Engineer: The target is the HTH HARE-type domain of RLT1, a homeobox-DDT domain protein from Arabidopsis thaliana. Its site combines a helical surface with two strands and the turn between them. The binder is an antibody Fv, with its heavy chain (HC) and light chain (LC) each numbered sequentially.

Target: GTVKFAAFHVLSLEGSKGLTVLELADKIQKSGLRDLTTSKTPEASISVALTRDVKLFERIAPSTYCVRAP

Starting design: VH: QVQLQQSGPRLVRPSQTLSLTCAISGDSISNSKYEWSWIRQSPSRGLEWLGRTYKHRTWTNDYAVSVKSRITVNPDTSRNQFTLQLNSVTPEDTALYYCARSHIEAASQGDAYWGQGTLVTVSS VL: QSALTQPASVSGSPGQSITISCTGTSSDIGVFNEVSWYQQHPDKAPKVLLYDVSFRPSGVSSRFSGSKSGNTASLTISGLQAEDQADYHCSSLGLNSDVVFGGGTKLTVL

This is the structural model for those sequences.
Amino acid sequence: GTVKFAAFHVLSLEGSKGLTVLELADKIQKSGLRDLTTSKTPEASISVALTRDVKLFERIAPSTYCVRAP
Amino acid sequence: QVQLQQSGPRLVRPSQTLSLTCAISGDSISNSKYEWSWIRQSPSRGLEWLGRTYKHRTWTNDYAVSVKSRITVNPDTSRNQFTLQLNSVTPEDTALYYCARSHIEAASQGDAYWGQGTLVTVSS
Amino acid sequence: QSALTQPASVSGSPGQSITISCTGTSSDIGVFNEVSWYQQHPDKAPKVLLYDVSFRPSGVSSRFSGSKSGNTASLTISGLQAEDQADYHCSSLGLNSDVVFGGGTKLTVL
């Protein structure tokens, strides 16, 4: 259901390489995990979800996030 | 302790290539915690970010749209430095050029370092 | 024309508080909370005052504070001092991993 859950799923498949928020939004939309076309600012929503849970997500490069290793 | 030392010519003729070097001491250009940028400043355009290079598994470059067709930023790991090349310059490229190191993670961006600046004049 | 809009000038008297705004499009400033503020005195390189909207590096006075709401970030300087007279710049990480700057604000302390 949530944007956070969709982001976690997609980023988990990418491993430590990660994705930019723009790439992540595209993959979430193409995978059908959430319909992002109903939001005016889906990338902002994704960014908020990623930065809100620092125990789960890590910024590893400009605009680029991965799932934080345990 | 980290220092960024700039070098390069101060006068460049129109249509030539502007080339500047930023030498790094006290850190490695390959350190994946940091990105390495070029920024310029002019009275008419203010501060402008030109581009960056960083290593995250592979080397990545990002460039400002305004210069993307003319710019190259090259890391040089053997000399621990990075360069700016800006092709086909005009007098509008006259500016004070800075290199900078910034931390990639948002939570630790308090250790940004800037080079001393190089004033480049583009004139006939 | 700068991607981020700042007032060209602001002024205040010693002891007062002032605020400088920095506004852009959603893609330029609205997606990430990676806004920085710089102070620049004449003939000197810019010095980082704030990053990540509101974080102060070591050595920066607590008189400098920052906030962001939607597409607008703000720098507030409280207890204005003569030495605060300088140019102030904002920057933001944009959606396409670029960095954009404001046009700068000249602060005059009267």
């Amino acid at each position: 259901g949530t944007v956070k859950f969709a982001a976690f799923h997609v980023l988990s498949l990418e491993g430590s390489k990660g994705l930019t928020v723009l790439e992540l939004a595209d993959k979430i939309q193409k995978s059908g995990l959430r319909d992002l076309t109903t939001s005016k600012t889906p990338e902002a929503s994704i960014s908020v979800a990623l930065t809100r849970d620092v125990k789960l997500f890590e910024r590893i490069a400009p605009s680029t996030y991965c799932v934080r290793a345990p | 302790q980290v220092q960024l030392q700039q070098s390069g010519p101060r006068l460049v003729r129109p249509s030539q290539t502007l080339s500047l070097t930023c030498a790094i001491s006290g850190d490695s250009i390959s350190n994946s915690k940091y990105e390495w940028s070029w920024i310029r400043q002019s009275p008419s355009r203010g501060l402008e970010w030109l581009g960056r290079t960083y290593k995250h598994r592979t080397w990545t470059n990002d460039y400002a749209v305004s210069v993307k067709s003319r710019i190259t930023v090259n890391p040089d790991t053997s000399r621990n430095q990075f360069t700016l090349q800006l092709n086909s310059v005009t007098p509008e490229d006259t500016a004070l050029y800075y290199c900078a190191r910034s931390h990639i993670e948002a939570a630790s961006q308090g250790d940004a370092y800037w080079g001393q600046g190089t004033l480049v004049t583009v004139s006939s | 024309q700068s991607a981020l809009t700042q007032p060209a000038s602001v002024s205040g008297s010693p002891g007062q508080s002032i605020t400088i705004s920095c506004t852009g499009t959603s893609s330029d400033i609205g997606v990430f909370n990676e806004v920085s503020w710089y102070q620049q005195h004449p003939d000197k390189a810019p010095k980082v005052l704030l990053y990540d909207v509101s974080f102060r590096p070591s050595g920066v006075s607590s008189r400098f504070s920052g906030s962001k709401s939607g597409n607008t970030a703000s720098l507030t300087i409280s207890g204005l001092q003569a030495e605060d007279q300088a140019d102030y710049h904002c920057s933001s990480l944009g959606l396409n991993s670029d960095v954009v700057f404001g046009g700068g604000t000249k602060l005059t302390v009267l």

How do they meet?

Analyst: Every structure and binding outcome here comes from computation, with nothing measured. The HC covers target residues Arg59 to Pro62 and reaches Ser16 and Lys17. The LC meets target helix residues Val21, Leu22, Glu43 and Ser47, along with Arg59 and Ser63.

Engineer: What does the first step, HC His56Arg with HC Glu105Pro, do?

Analyst: It brings a large predicted gain, and both replacements are carried forward. HC Arg56 keeps histidine's packing against target Ile60 and hydrogen bond to the Lys17 backbone, adding another to the Ser16 backbone. HC Pro105 only grazes target Arg59, but removes a negative charge beside target Glu58. Arginine's reach and the relief of repulsion could both contribute.

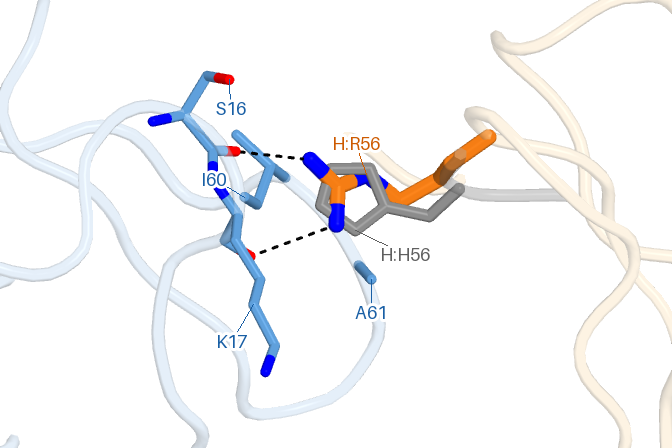
HC His56Arg near target Ser16, Lys17 and Ile60, with the old side chain gray, the new one orange and target residues blue. Only one of the repeated predictions is pictured each time, with dashes for its possible hydrogen bonds; the description keeps to bonds found in a majority of the models.

Engineer: Building on that, what about HC Ile104Leu, HC Asp111Leu and LC Phe32Leu?

Analyst: Predicted affinity is far lower, so they are dropped. HC Ile104 held target Arg59 and Ala61, LC Phe32 lay against target Val21, Ser47 and Ser63, and HC Asp111 had no stable contact. The variant cannot be placed reliably, so its contacts offer no explanation.

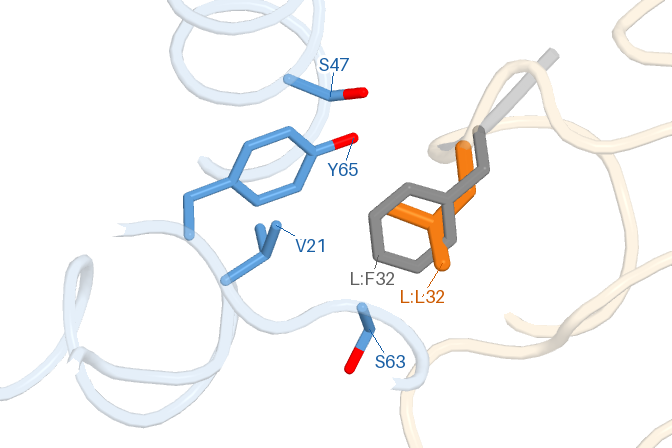
LC Phe32Leu beside target Val21, Ser47 and Ser63.

Engineer: And HC Pro105Trp with LC Phe32Val, Leu93Trp and Leu95Trp?

Analyst: That is a much poorer predicted binder, with no dependable pose. LC Leu93 had rested on target Ser63, and LC Leu95 on target Leu22 and Glu43. Three tryptophans may crowd the interface, while valine may underfill the space of the LC Phe32 ring.

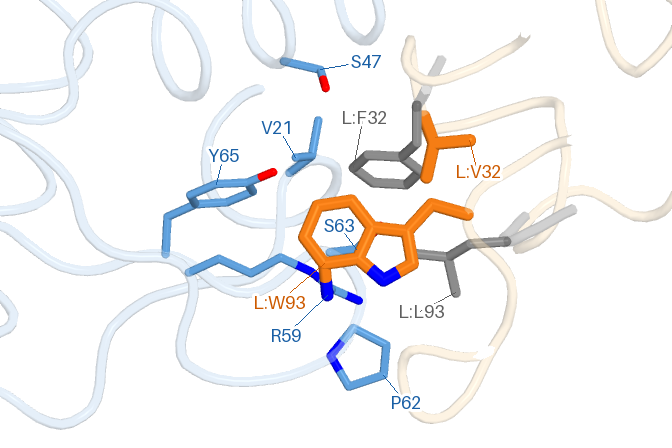
LC Phe32Val and Leu93Trp with target Val21, Ser47, Pro62 and Ser63.

Engineer: How do HC Ala106Thr, LC Val31Ala and LC Phe32Leu fare?

Analyst: Predicted affinity is about unchanged, and they are not kept. HC Thr106 packs against target Thr51 and Arg59, where alanine only brushed Arg59. LC Ala31 trades target Glu43 and Ser47 for a backbone hydrogen bond with Ala44, and LC Leu32 retains only target Val21. Gains and losses may cancel.

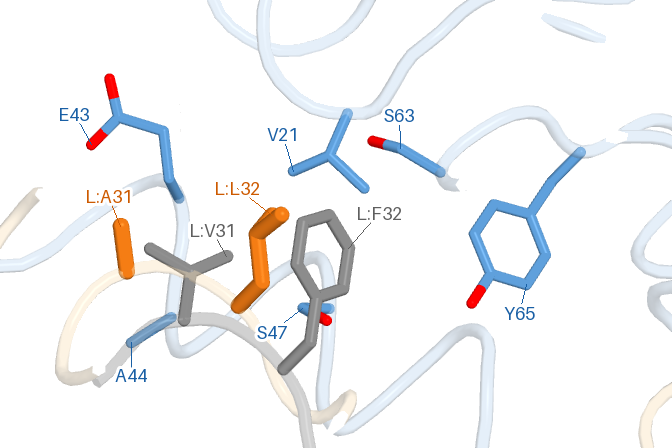
LC Phe32Leu and Val31Ala near target Val21, Glu43, Ala44 and Ser47.

Engineer: What comes of HC Glu35Ala, HC Ala107Asp and LC Ser97Lys?

Analyst: The modelled interaction gets much weaker. LC Ser97's hydrogen bond to target Ser63 gives way to glancing contacts, and HC position 35 loses its faint touch on target Pro62. HC position 107 has no steady contact either way. All three alter charge, which might matter, but none is isolated.

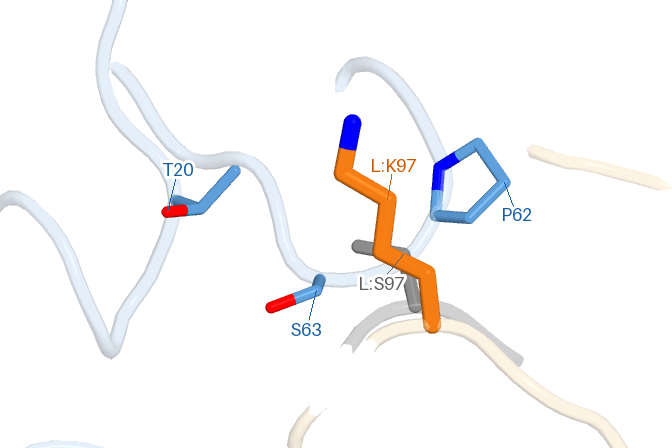
LC Ser97Lys beside target Thr20, Pro62 and Ser63.

Engineer: What about HC Arg56Ser with LC Glu34Leu?

Analyst: A large predicted loss. HC Ser56 seems too short to reach the target backbone at Ser16 and Lys17. LC Leu34 still lies against target Arg59 but cannot make glutamate's salt bridge, and HC Ile104 loses its backbone bond there too. Packing alone probably cannot replace these polar links.

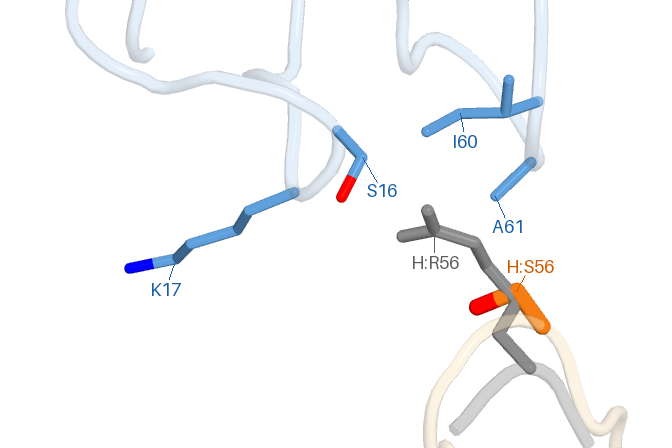
HC Arg56Ser with target Ser16, Lys17 and Ile60.

Engineer: And LC Glu34Tyr with LC Leu95Arg?

Analyst: The pair underperforms badly in silico, leaving the binder's placement uncertain. Tyrosine removes the charge that paired with target Arg59, and arginine puts a charge where leucine met hydrophobic target Leu22. Either could be responsible.

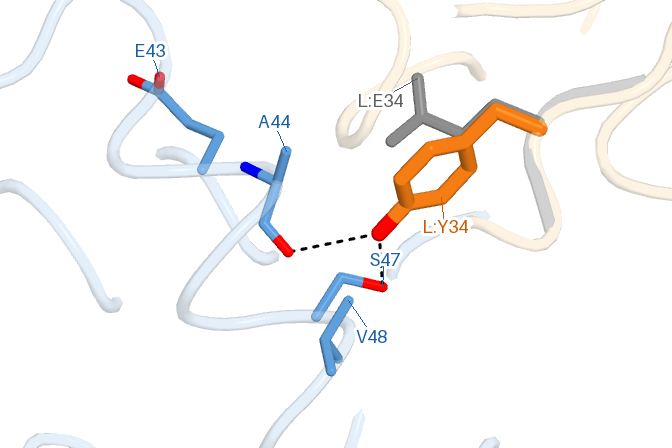
LC Glu34Tyr, with the old binder overlaid on the new pose, near target Glu43, Ala44, Ser47 and Val48.

Engineer: What happens with HC Asn31Ser, Ala106Thr and Ala107Gly?

Analyst: Predicted affinity is slightly higher, and all three join the best design so far. HC Thr106 only skims target Arg59 here, as alanine did, and the other two positions make no lasting contact before or after. The contacts do not explain the gain.

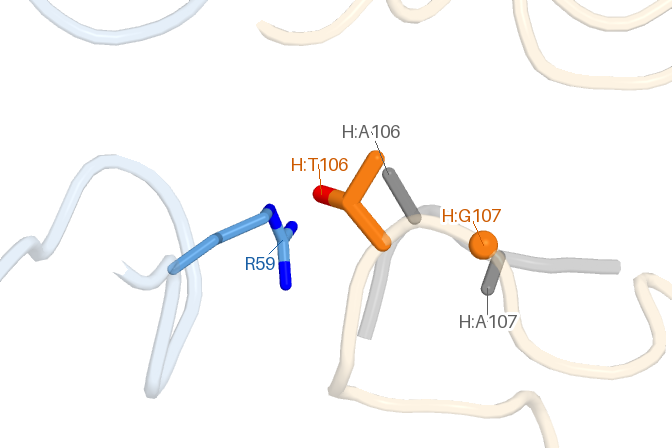
HC Ala106Thr and Ala107Gly beside target Arg59.

Engineer: From there, how do HC Arg57Ser and LC Val31Ala do?

Analyst: They make a far poorer predicted binder. LC Ala31 keeps the backbone bond to target Ser47, but its packing moves from Glu43 to Ala44. HC position 57 has no steady contact in either design, though neighbouring HC Arg56 exchanges its bond to target Ser16 for one to Ile60. These shifts hardly account for so large a loss.

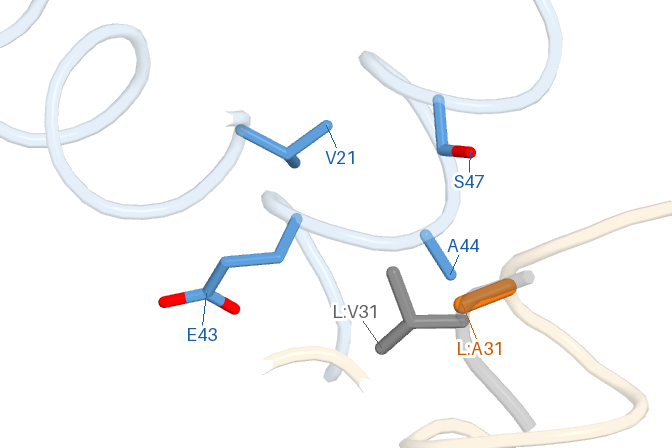
LC Val31Ala near target Glu43, Ala44 and Ser47.

Engineer: What about HC Ile104Trp with LC Phe32Asn?

Analyst: Predicted affinity is much lower, and no trustworthy pose emerges. Tryptophan may be too bulky where HC Ile104 met target Arg59 and Ala61, and small, polar asparagine may be a poor substitute for a ring against target Val21.

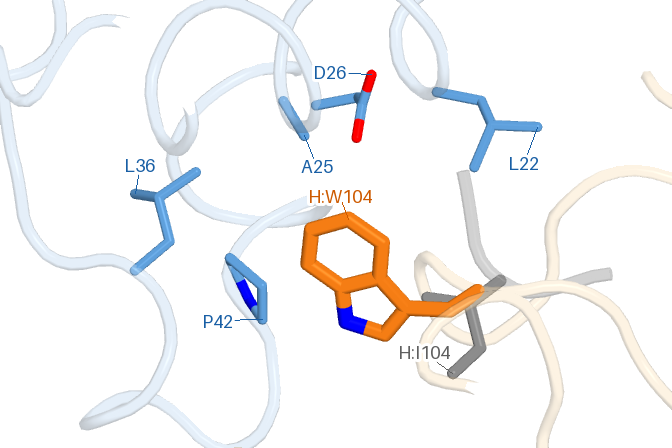
HC Ile104Trp, with the old binder overlaid on the new pose, near target Leu22, Ala25 and Leu36.

Engineer: And HC Ser32Thr, Ile104Leu and Ser108Gly with LC Ser97Lys?

Analyst: The modelled interaction gets slightly stronger, and all four are carried forward. HC Leu104 preserves the backbone bond to target Arg59 and packing against Ala61, while HC positions 32 and 108 still lack steady contacts. LC Lys97 gives up the hydrogen bond to target Ser63. Elsewhere, LC Phe32 shifts from target Ser47 to Leu22, and LC Asn33 gains packing against target Ser47 and Val48, which may help. HC Leu104 and LC Lys97 both appeared in earlier losses, so a losing group does not condemn each member.

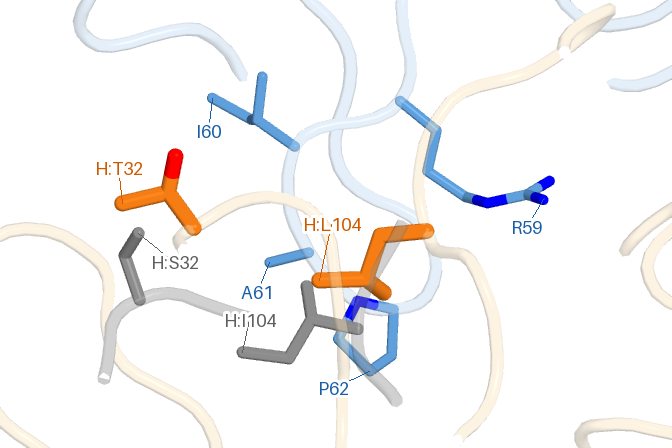
HC Ile104Leu and Ser32Thr with target Arg59, Ile60, Ala61 and Pro62.

Engineer: What follows from HC Thr106Phe, LC Phe32Asn and LC Asp52Thr?

Analyst: A large predicted loss. In the best design so far, HC Thr106 is well engaged, packing against target Thr51 and Arg59 and hydrogen bonding to Arg68 and the Phe57 backbone. Phenylalanine, lacking a hydroxyl, keeps only the Arg59 packing and a backbone bond to Arg68. LC Asn32 loses the ring's packing, and LC Thr52 loses aspartate's salt bridge to target Arg59. All three plausibly contribute.

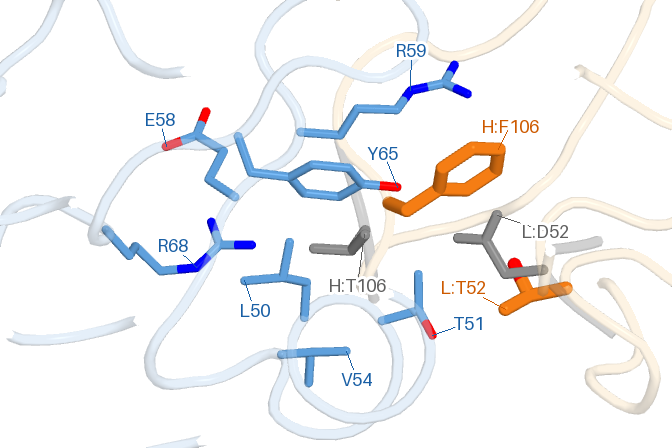
HC Thr106Phe and LC Asp52Thr near target Thr51, Arg59 and Arg68.

Engineer: How about HC Thr106Asp with LC Asn33Phe?

Analyst: This step underperforms by a wide margin in silico. HC Asp106 replaces threonine's network with marginal contacts, despite two nearby target arginines. LC Phe33 packs against target Ala44 and Val48 but loses asparagine's hydrogen bond to Thr51. This patch seems to need well-placed polar groups more than added charge or bulk.

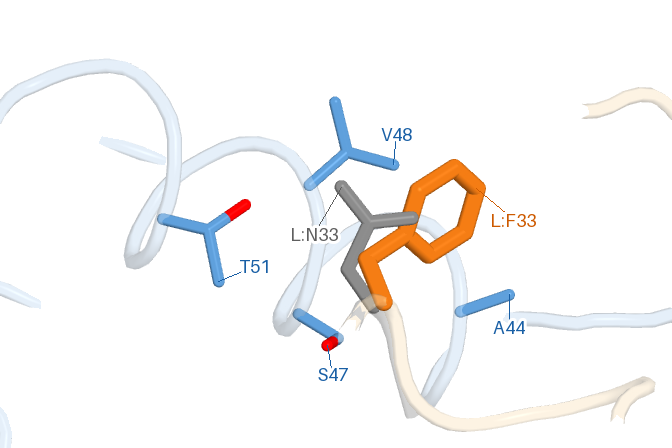
LC Asn33Phe beside target Ala44, Ser47, Val48 and Thr51.

Engineer: And HC Arg56Asp, HC Thr106Ser and LC Val31Ala?

Analyst: The modelled interaction gets far weaker. HC Asp56 loses target Ile60 packing and the Lys17 backbone bond, plausibly because it is short and cannot donate as arginine does. HC Ser106 retains only packing against target Arg59, and LC Ala31 lets go of target Glu43.

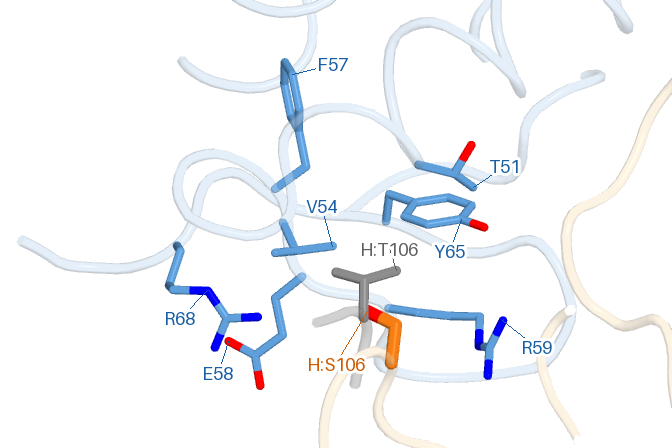
HC Thr106Ser with target Thr51, Phe57, Arg59 and Arg68.

Engineer: What do HC Arg52Ile and Leu104Tyr give?

Analyst: Much lower predicted affinity. HC Ile52 scarcely reaches target Pro62, against which arginine packed. HC Tyr104 keeps the backbone bond to target Arg59 but loses the Ala61 packing. Both changes appear to loosen the fit around the target's turn.

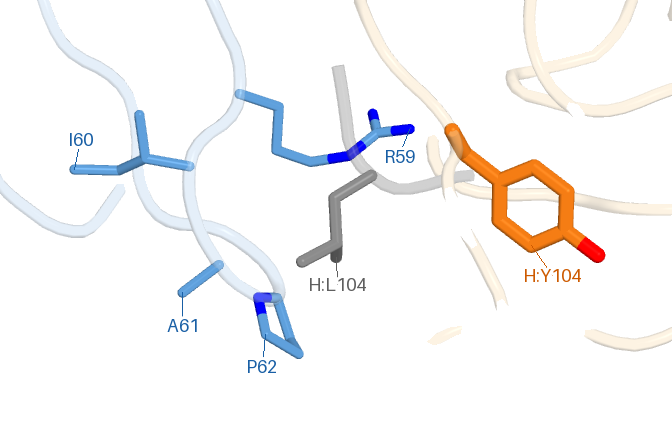
HC Leu104Tyr near target Arg59, Ala61 and Pro62.

Engineer: What about HC Pro105Ser, HC Thr106Ser and LC Asn33Asp?

Analyst: The result is a far poorer predicted binder. HC Ser105 gains a backbone bond to target Arg59, but HC Ser106 loses threonine's network, and LC Asp33 disengages from target Ser47, Val48 and Thr51. LC Glu34 also loses hydrogen bonds to target Ser63 and Tyr65. The new contacts apparently cannot compensate.

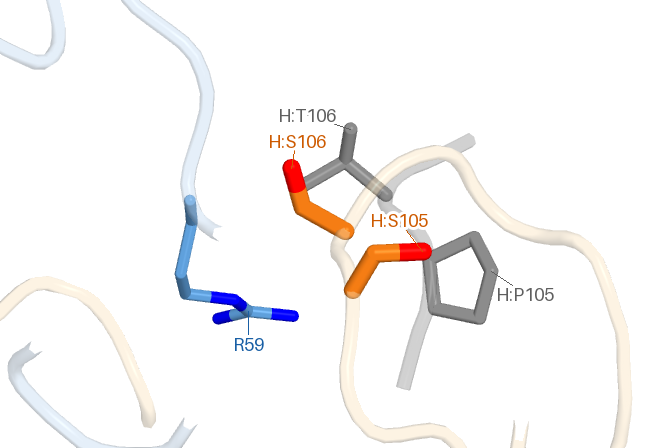
HC Thr106Ser and Pro105Ser, with the old binder overlaid on the new pose, beside target Arg59.

Engineer: How do HC Arg52Met, LC Phe32Val and LC Lys97Leu compare?

Analyst: They underperform heavily in silico. HC Met52 preserves packing against target Pro62, and LC Leu97 now packs there too. LC Val32, however, loses target Val21, Leu22 and Ser63, and LC Asp52's salt bridge to target Arg59 disappears. The missing ring is a plausible cause, though it is not isolated.

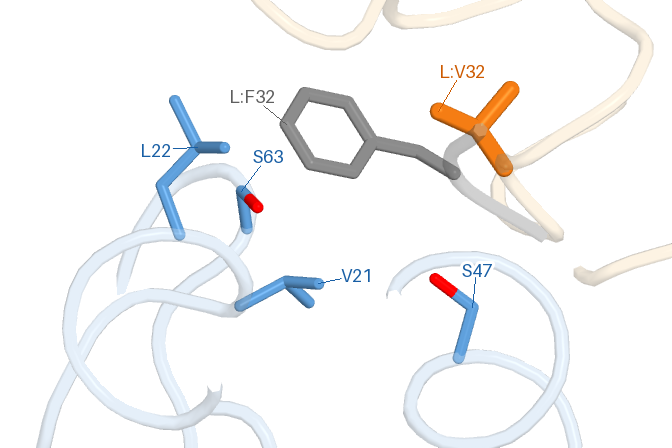
LC Phe32Val with target Val21, Leu22, Ser47 and Ser63.

Engineer: And HC Thr106Ser with LC Val31Ala and Phe32Leu?

Analyst: That is a predicted loss. HC Ser106 swaps threonine's contacts for packing against target Val54 and a bond to the Arg59 backbone. LC Ala31 trades target Glu43 and Ser47 for Ala44, and LC Leu32 holds only target Val21. The same LC pair accompanied no change when HC position 106 gained threonine, which hints that threonine offsets its cost.

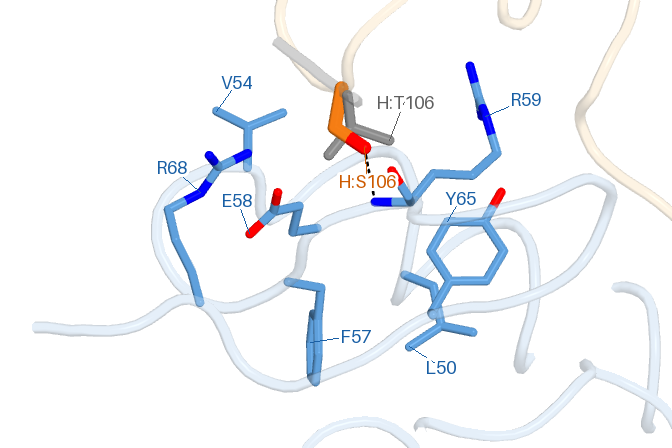
HC Thr106Ser near target Val54, Phe57, Arg59 and Arg68.

Engineer: Which design is best overall?

Analyst: The one carrying HC Asn31Ser, Ser32Thr, His56Arg, Ile104Leu, Glu105Pro, Ala106Thr, Ala107Gly and Ser108Gly, with LC Ser97Lys. It is a far better predicted binder than the start, and its interface is modelled with confidence.

Final design: VH: QVQLQQSGPRLVRPSQTLSLTCAISGDSISSTKYEWSWIRQSPSRGLEWLGRTYKRRTWTNDYAVSVKSRITVNPDTSRNQFTLQLNSVTPEDTALYYCARSHLPTGGQGDAYWGQGTLVTVSS VL: QSALTQPASVSGSPGQSITISCTGTSSDIGVFNEVSWYQQHPDKAPKVLLYDVSFRPSGVSSRFSGSKSGNTASLTISGLQAEDQADYHCSSLGLNKDVVFGGGTKLTVL

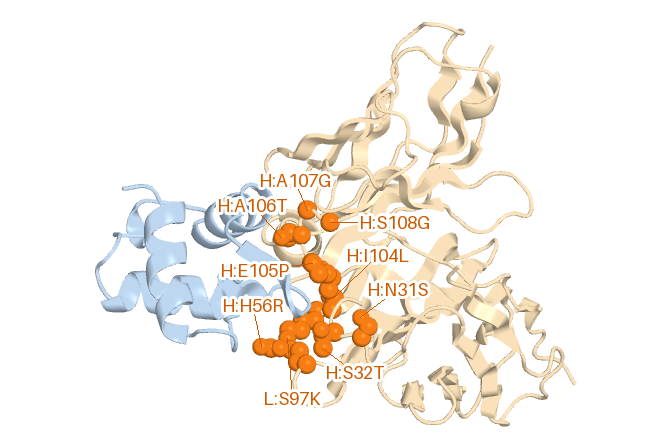
The whole final complex, with the target pale blue, the binder pale orange and side chains that differ from the start as orange spheres.

Engineer: So what does this target want from a binder?

Analyst: Replacements always came in groups, so individual preferences are inferences. The predictions favor surrounding target Arg59 with acidic side chains at LC positions 34 and 52, plus a backbone bond from HC position 104, where leucine or isoleucine also fits against target Ala61. Next to it, they favor proline at HC position 105 over a negative charge near target Glu58, and threonine at HC position 106 for both packing and hydrogen bonding.

They also favor a long donor, HC Arg56, reaching the target Lys17 backbone, with HC Arg52 and Tyr54 covering target Pro62. Along the helices, the preferred set is hydrophobic LC Val31, Phe32 and Leu95, with the neutral amide of LC Asn33 bonding to target Thr51.

The predictions argue against removing either acid near target Arg59, shortening HC Arg56, putting valine or asparagine in place of LC Phe32, and placing bulky aromatics at HC positions 104 to 106.